Mutations in a minibinder against a DUF3108 domain-containing protein

Target, a DUF3108 domain-containing protein from Rhodanobacteraceae: MTAPNSLRMFAAGLALALSTTAAFAATPAPTPFTATYQVSQGGQVIGEAVITLKPAGGGQWVYSNQTKGTAGIAAALGANSTETTRFRWNNDAPETISYDYNMDAGFKKKQRHTEVNWSSSQVTVNEGKGPMTYPSAPGMVDRNTTPYAIGLALRTGKQAVSLPVAVKRNVETQEFKVTGKDTVKVPAGSFPTERVVRGGDENAFSAWYAPQKYPVPVKLTQSDGGNLELQLVSFKGG

Starting binder, 78 residues: MSRAARRARRSFFFILGLFASFYRKFDVVKEYAGTGDIDLMVEEIKEENEADDDDENALDDDDDEAVQFIRRLLEELQ

The predicted pose of the binder on its target:
């Protein structure tokens, strides 16, 4: 008489499936901060960037990146920009609600407003010529908060990060991976770091994180734009 | 560098977005400065603006603004 064993196997299978859905509990809540960076090209300082994270009430946060030229041609033309993201904290990660971009680069002034309606899963983008829309994706970040989302993921011990990123016309899945460890010297100090590259573009970009210390890069290099380098000068908060 | 290759790079980290956008256009001017061909530089900058994630392809990028930008950059190359 062997009939009862099949009922136990069904119950065990169901319990295992339910237990695999509860893996996300480790990411700490956001904390306010200010990170100040210097920007260089070919070893010469040409600008600065200031990133801030502040609470906005209702479980929402404002993440801002203000950049400007401080020397050379970028300073001579008064190049500056601000990117401002409002995000909610959902499933232990940032999820974009709105993104505002303002840029004055001497050759051009640029504005973009991106709004996410999570009830309808729609992104609306307006650059002053009327809106266009595309579908959102769960866990979607924007280009402004992508470095922060990577840093948060590394804090949980992840060695690869896949992010749905709202770009101009769609959601683009971007892949990042840790490729090694380096000790990095920047004006803010010397840090043991994890080096991150973007999948499919691994020679053009590197970001170095000390993720247990900062949720944003300590250093970043990019070939696009003439071998740009970003170095942390100070970090306040956290 | 082909236009397709430049387009493929447009969607990524924007801590440096201002500088990437600005210096891509400056690189066009440097690349073609020896030709003296302002119309070519205008054409190439418009192509870079279309490929850039923070670009718009509208008439507020008119030719007079592009020419003024190019002349200022050529002046800075002196």
């Amino acid at each position: 008489m062997t009939a009862p064993n099949s009922l136990r196997m069904f119950a065990a299978g169901l319990a295992l499936a339910l237990s695999t859905t509860a893996a996300f509990a480790a990411t700490p809540a956001p904390t306010p901060f200010t990170a100040t960076y210097q920007v260089s090209q070919g070893g010469q300082v040409i600008g600065e960037a200031v990133i801030t994270l502040k609470p906005a009430g209702g479980g929402q946060w404002v993440y801002s990146n203000q950049t400007k030229g401080t020397a050379g041609i970028a300073a001579a033309l008064g190049a500056n920009s601000t990117e401002t993201t409002r995000f909610r904290w959902n499933n232990d990660a940032p999820e974009t609600i709105s993104y505002d971009y303002n840029m004055d680069a001497g050759f051009k002034k640029k504005q973009r407003h991106t709004e996410v309606n999570w009830s309808s899963s729609q992104v609306t983008v307006n650059e002053g010529k009327g809106p266009m829309t595309y579908p959102s994706a769960p866990g979607m970040v924007d280009r402004n908060t992508t470095p922060y989302a990577i840093g948060l993921a590394l804090r949980t011990g992840k060695q690869a990060v896949s992010l749905p990123v709202a770009v101009k016309r769609n959601v683009e899945t971007q892949e990042f991976k840790v490729t090694g460890k380096d000790t990095v010297k920047v004006p803010a100090g010397s840090f043991p770091t994890e080096r991150v590259v973007r999948g499919g573009d691994e020679n053009a970009f590197s970001a170095w994180y000390a993720p247990q210390k900062y949720p944003v890069p300590v250093k970043l290099t990019q070939s696009d734009g003439g071998n740009l380098e970003l170095q942390l000068v100070s970090f306040k908060g956290g | 560098m082909s236009r397709a290759a430049r387009r493929a790079r447009r969607s990524f980290f924007f801590i440096l977005g201002l500088f990437a956008s600005f210096y891509r256009k400056f690189d066009v001017v440097k690349e073609y400065a020896g030709t003296g061909d302002i119309d070519l530089m205008v054409e190439e900058i418009k192509e870079e603006n279309e490929a850039d994630d923070d670009d718009e392809n509208a008439l507020d990028d008119d030719d007079d603004e592009a020419v003024q930008f190019i002349r200022r950059l050529l002046e800075e190359l002196q």

The site was a largely hydrophobic face of the target's strands, including V39, I51, L228 and L230, bordered by helical I73 and L77 and by loops carrying F107, R143, K168 and D224. The binder laid its first helix on that face, its third helix against target I73 and L77, and an acidic loop near the target's basic residues. All structures and outcomes here were computed, and none had experimental support.

1. With F13I and L18P, predicted binding dropped. In the parent, F13 had rested on target F176 and F205, and L18 in the first helix on target T67, A79, N80, S81 and M103. The mutant could not be placed reliably. Proline may have disrupted the helix, but the lost aromatic ring could also have mattered. The starting design remained the parent.

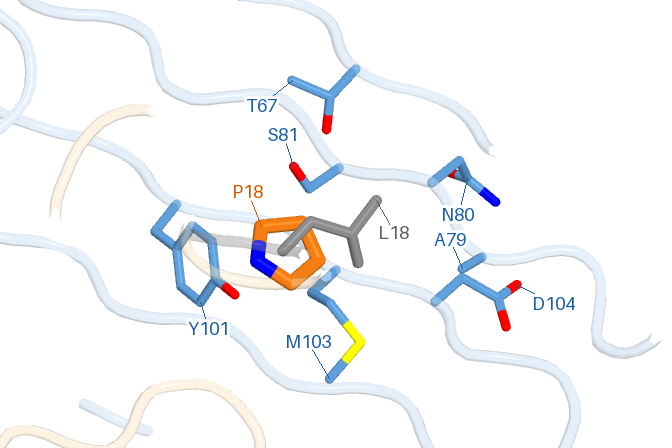
L18P near target T67, A79 and M103, with the old side chain in gray, the new one in orange and target residues in blue. The close-ups each come from a single predicted structure, whose polar contacts are dashed; a bond that most other predictions lack is treated as absent in the text.

2. For modelled binding, F14S with F22I was beneficial. In the first helix, F14 had only leaned on target R143, whereas serine also hydrogen-bonded to target E83 and the backbone of R143 and N144. I22 kept target I73 and L77 but gave up the ring's other contacts. A small hydroxyl plausibly suited the polar patch at position 14, though the pose shifted and neither mutation was tested alone. This mutant became the parent.

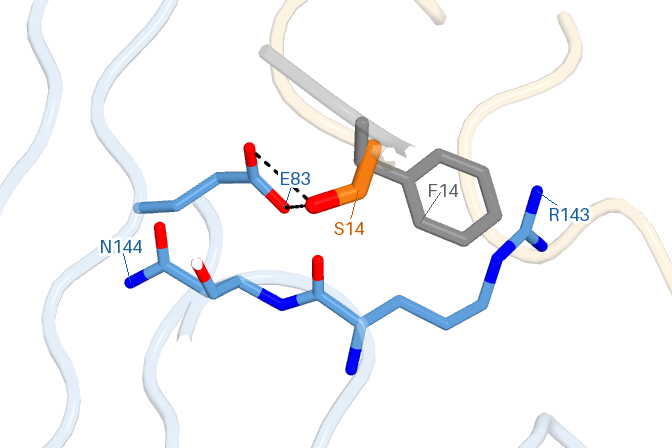
F14S with target E83, R143 and N144.

3. E65S seemed not to matter for predicted binding. The third-helix glutamate had lain against target F107 and formed a salt bridge with target K108, while serine only grazed F107. That bridge was apparently dispensable, or offset by a new contact between binder E76 and target A76. The parent was kept.

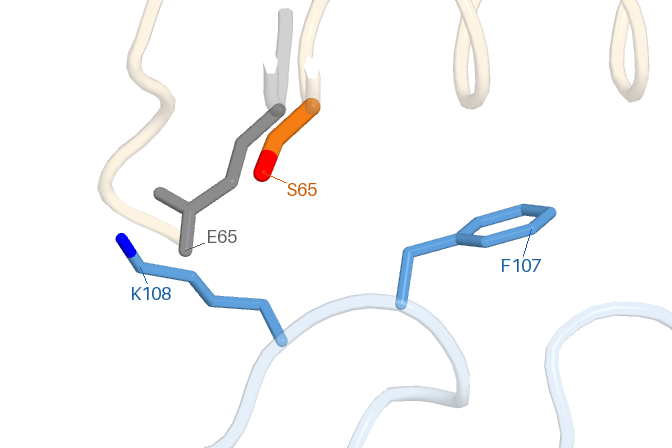
E65S beside target F107 and K108.

4. As I read the prediction, D55W was a non-event for binding. It removed a negative charge in the binder's acidic loop that had sat near target D224, but the tryptophan hardly reached target R112 and R143. Neighbouring binder D54 gained a salt bridge to target R143 while the loop lost hydrogen bonds, perhaps an even trade. The mutation was not retained.

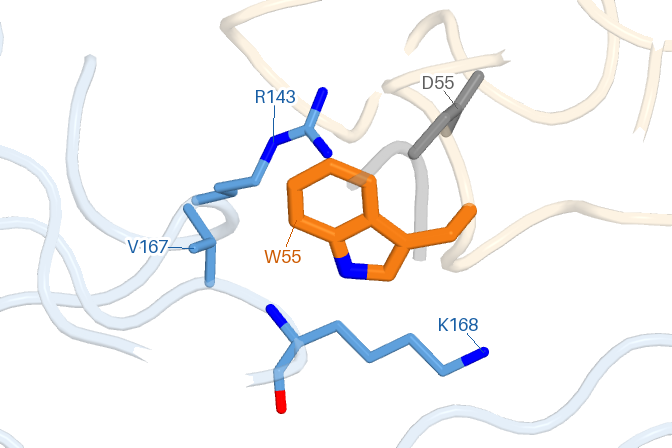
D55W with target R143, V167 and K168.

5. L16S with Q68T gave what was likely a poorer binder than the parent, by the prediction. L16 in the first helix had nestled against target V39, Q222 and L228, and serine offered just a hydrogen bond to Q222. In the third helix, T68 lost glutamine's contact with target F107. I suspected the loss of hydrophobic packing at position 16, although this pair alone could not establish it. Both were dropped.

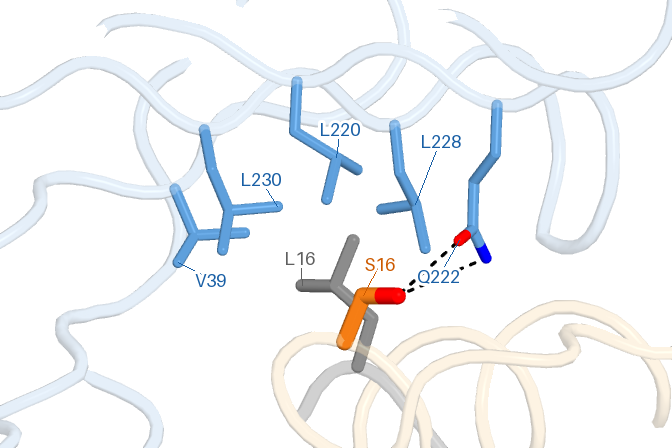
L16S among target V39, Q222 and L228.

6. According to the prediction, R9N and S11V made the binder no better or worse at holding the target. Both lay in the loop before the first helix. Position 9 only brushed target A204 and position 11 target Q222, before and after, so there was probably little to lose. The parent stood.

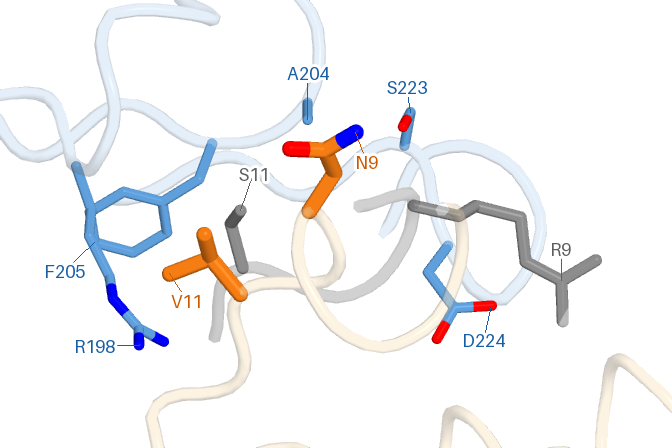
S11V and R9N near target R198, A204 and D224.

7. Given R9S and Q68K, computed binding stayed level. Binder position 9 swapped its glancing contacts for another with target D201, and K68 did not maintain the glutamine's packing on target F107. Both positions looked peripheral, and neither mutation was carried forward.

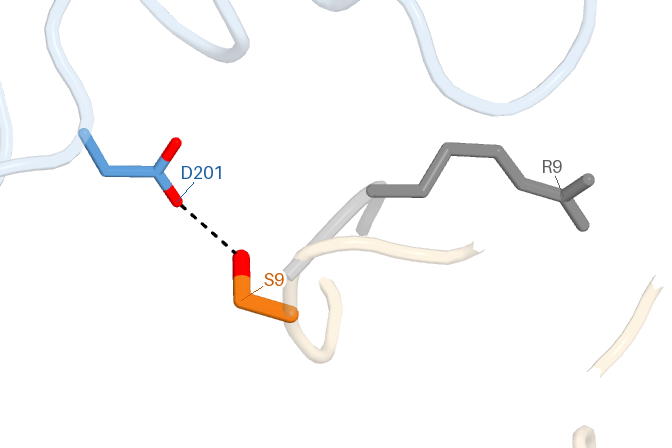
R9S near target D201, with the old binder laid onto the new pose.

8. For predicted binding, Q68E was neutral. Glutamate also let go of target F107, so this single mutation suggested that the contact was expendable. It thereby pointed to L16S as the likelier cause of the decline in mutant 5. The parent was unchanged.

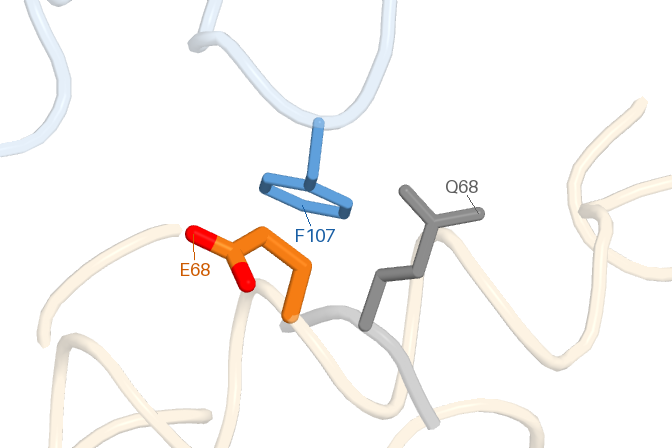
Q68E beside target F107.

9. L16E with I22E seemed to hurt modelled binding badly. The parent's L16 had contacted target V39, Q222 and L228, and its I22 had contacted target I73 and L77. No trustworthy pose emerged for the mutant, which was discarded. Burying carboxylates against such greasy surfaces means stripping their water without supplying a countercharge, a likely reason for the large loss.

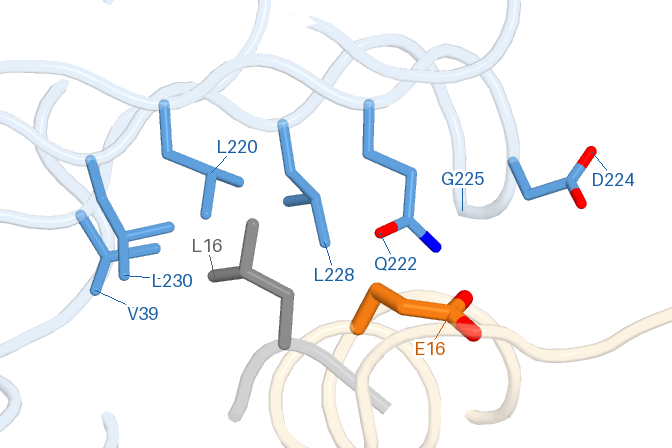
L16E among target V39, L220, L228 and L230.

10. The way I saw it, D52Y was a gain for predicted binding. The aspartate in the second helix had made no lasting contact, whereas tyrosine packed against target D224. An uncharged ring presumably made a better neighbour for that acidic residue and added contact surface. D52Y was carried into the parent.

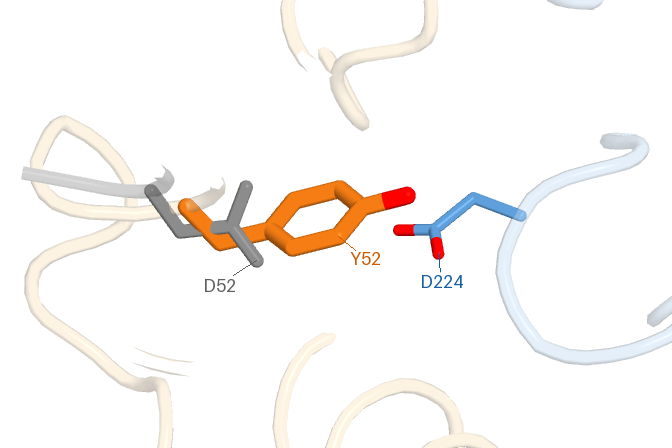
D52Y beside target D224.

11. R10F and S14H produced a binder expected to be poorer than the parent. Binder loop position 10 barely reached target D201 with either side chain. H14 still hydrogen-bonded to target E83 and added packing on target Y101, but lost serine's bonds to the backbone of target R143 and N144. The ring may have been too large for that arrangement. Neither mutation was kept.

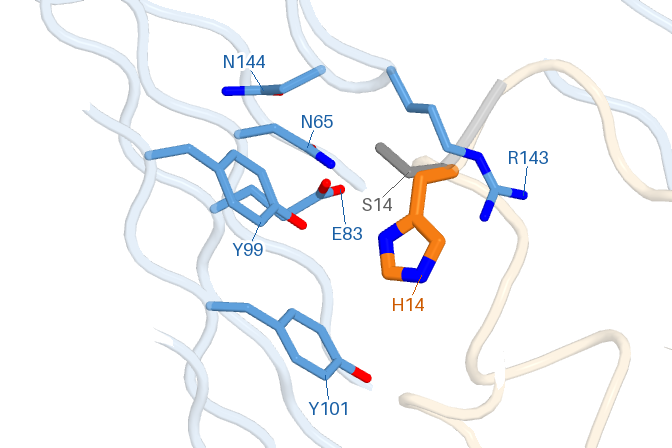
S14H with target E83, Y101, R143 and N144.

12. By the prediction, S14R and E76L made the binder worse at holding the target. R14 formed a salt bridge with target E83 and a hydrogen bond to target Y99, but forfeited serine's backbone partners and brought positive charge near target R112 and R143. L76 in the third helix kept target I73 and added A76. As with histidine, the extra reach at position 14 seemed a poor substitute for serine's fit, though again a second mutation was present. The parent stayed.

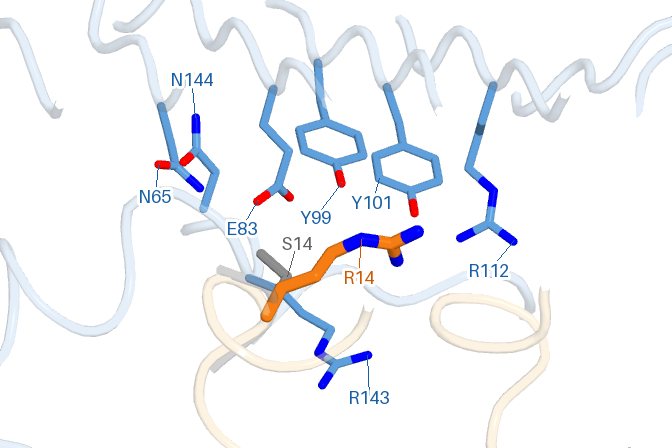
S14R with target E83, Y99, R112 and R143.

13. With R24A and A58G, computed binding fell. R24 in the first helix had formed a salt bridge with target D224, which alanine could not replace. G58 in the acidic loop preserved its backbone hydrogen bond to target K110. The missing bridge was the more visible explanation, but glycine could also have loosened the loop. The pair was set aside.

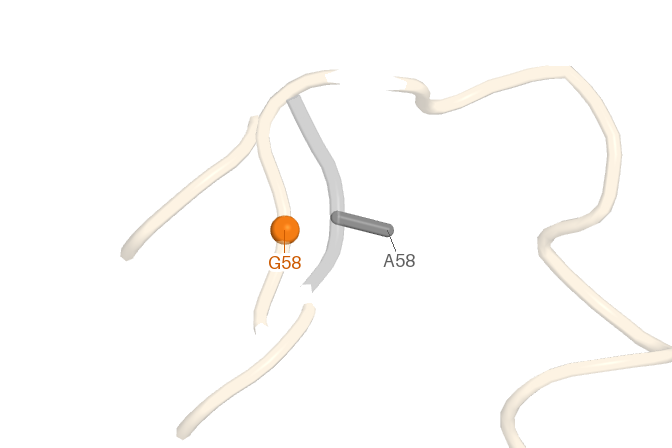
A58G, with no target residue near enough to be drawn.

14. For modelled binding, L16K with F69Q was strongly detrimental. K16 found hydrogen bonds to target Q222 and the T221 backbone, yet put a charged side chain against target L228 and L230. In the third helix, Q69 touched target F107 where phenylalanine had covered target L77. Binder F13 also lost target T146, I150 and F205. This fitted a need for a hydrophobic residue at position 16, with an unknown share due to F69Q. The parent was retained.

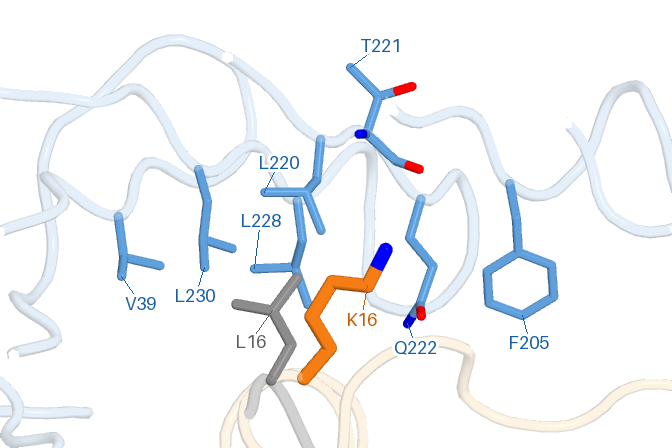
L16K among target T221, Q222, L228 and L230.

15. D53A with R72I seemed to help predicted binding. In the third helix, R72 had packed only on target L77, while isoleucine also engaged target A76 and F107. In the acidic loop, A53 kept the backbone hydrogen bond to target K168 but lost the salt bridges to target K168 and R169. Better coverage of the nonpolar patch may have outweighed those bridges, although the two effects were not separated. This mutant became the parent.

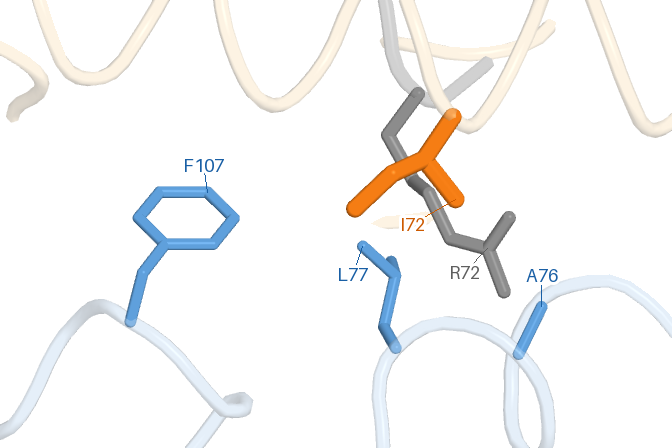
R72I against target A76, L77 and F107.

16. I read G17S with D61L as a gain for computed binding. G17 in the first helix had lacked a steady partner, and serine hydrogen-bonded to target R143. Loop residue D61 had merely skimmed target K108, whereas leucine settled on target F107. Each new side chain matched the chemistry of its neighbour, so either or both could have helped. Both joined the parent.

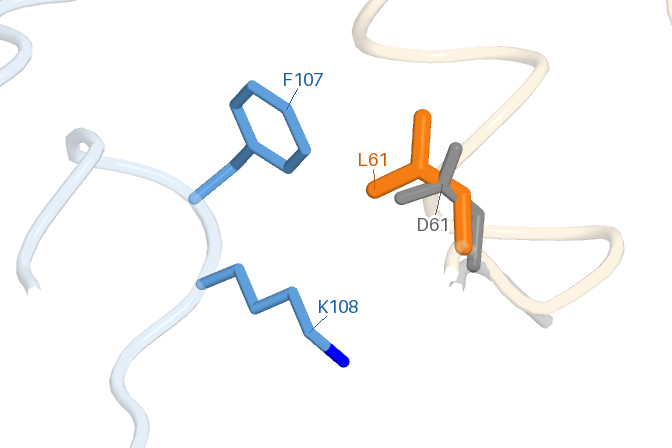
D61L beside target F107 and K108.

17. Y23T with L59E was predicted to give a poorer binder than the parent. In the first helix, T23 kept target Q41 and hydrogen-bonded to the target G225 backbone, but lost tyrosine's packing on target I46 and I73. Loop residue E59 stayed on target M103 and added a salt bridge to target K108. The new polar contacts apparently did not repay the lost aromatic packing, and the mutant was dropped.

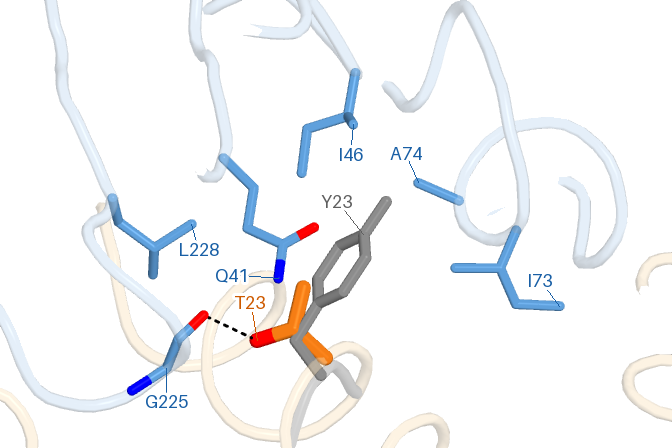
Y23T with target Q41, I46, I73 and G225.

The best design overall was mutant 16, which carried F14S, G17S, F22I, D52Y, D53A, D61L and R72I. It was predicted to bind far better than the start, with a confidently modelled interface.

Its sequence: MSRAARRARRSFFSILSLFASIYRKFDVVKEYAGTGDIDLMVEEIKEENEAYADDENALDLDDDEAVQFIRILLEELQ

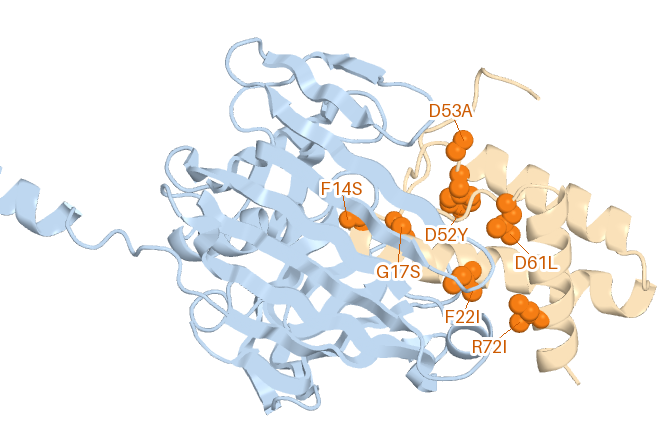
The whole final complex, with the target in pale blue, the binder in pale orange and side chains that differ from the start as orange spheres.

What the predictions favored against this target was a hydrophobic face on and just before the binder's first helix, made of F13, I15, L16, L18, F19, I22 and Y23. Among the variants tried, the better designs had leucine at 16 against target L228 and tyrosine at 23 reaching target I46 and I73. Beside that face they favored small hydrogen-bonding side chains, with binder S14 at target E83 and the R143 and N144 backbone, and binder S17 at target R143.

Around the rim, they favored binder R24 and Y52 next to target D224, and nonpolar binder L61, F69 and I72 on the patch formed by target A76, L77 and F107. Only D52Y improved the prediction as a lone mutation, so the other preferences were inferred from pairs and contacts. Binder positions 9, 11, 55, 65 and 68 tolerated the substitutions tried.

The changes to avoid, on this computed evidence, were proline in the first helix, polar or charged residues on its hydrophobic face, bulk at position 14, and short replacements for Y23 or R24. An added salt bridge was no assurance of better predicted binding when hydrophobic packing or hydrogen bonds to the target backbone were lost alongside it.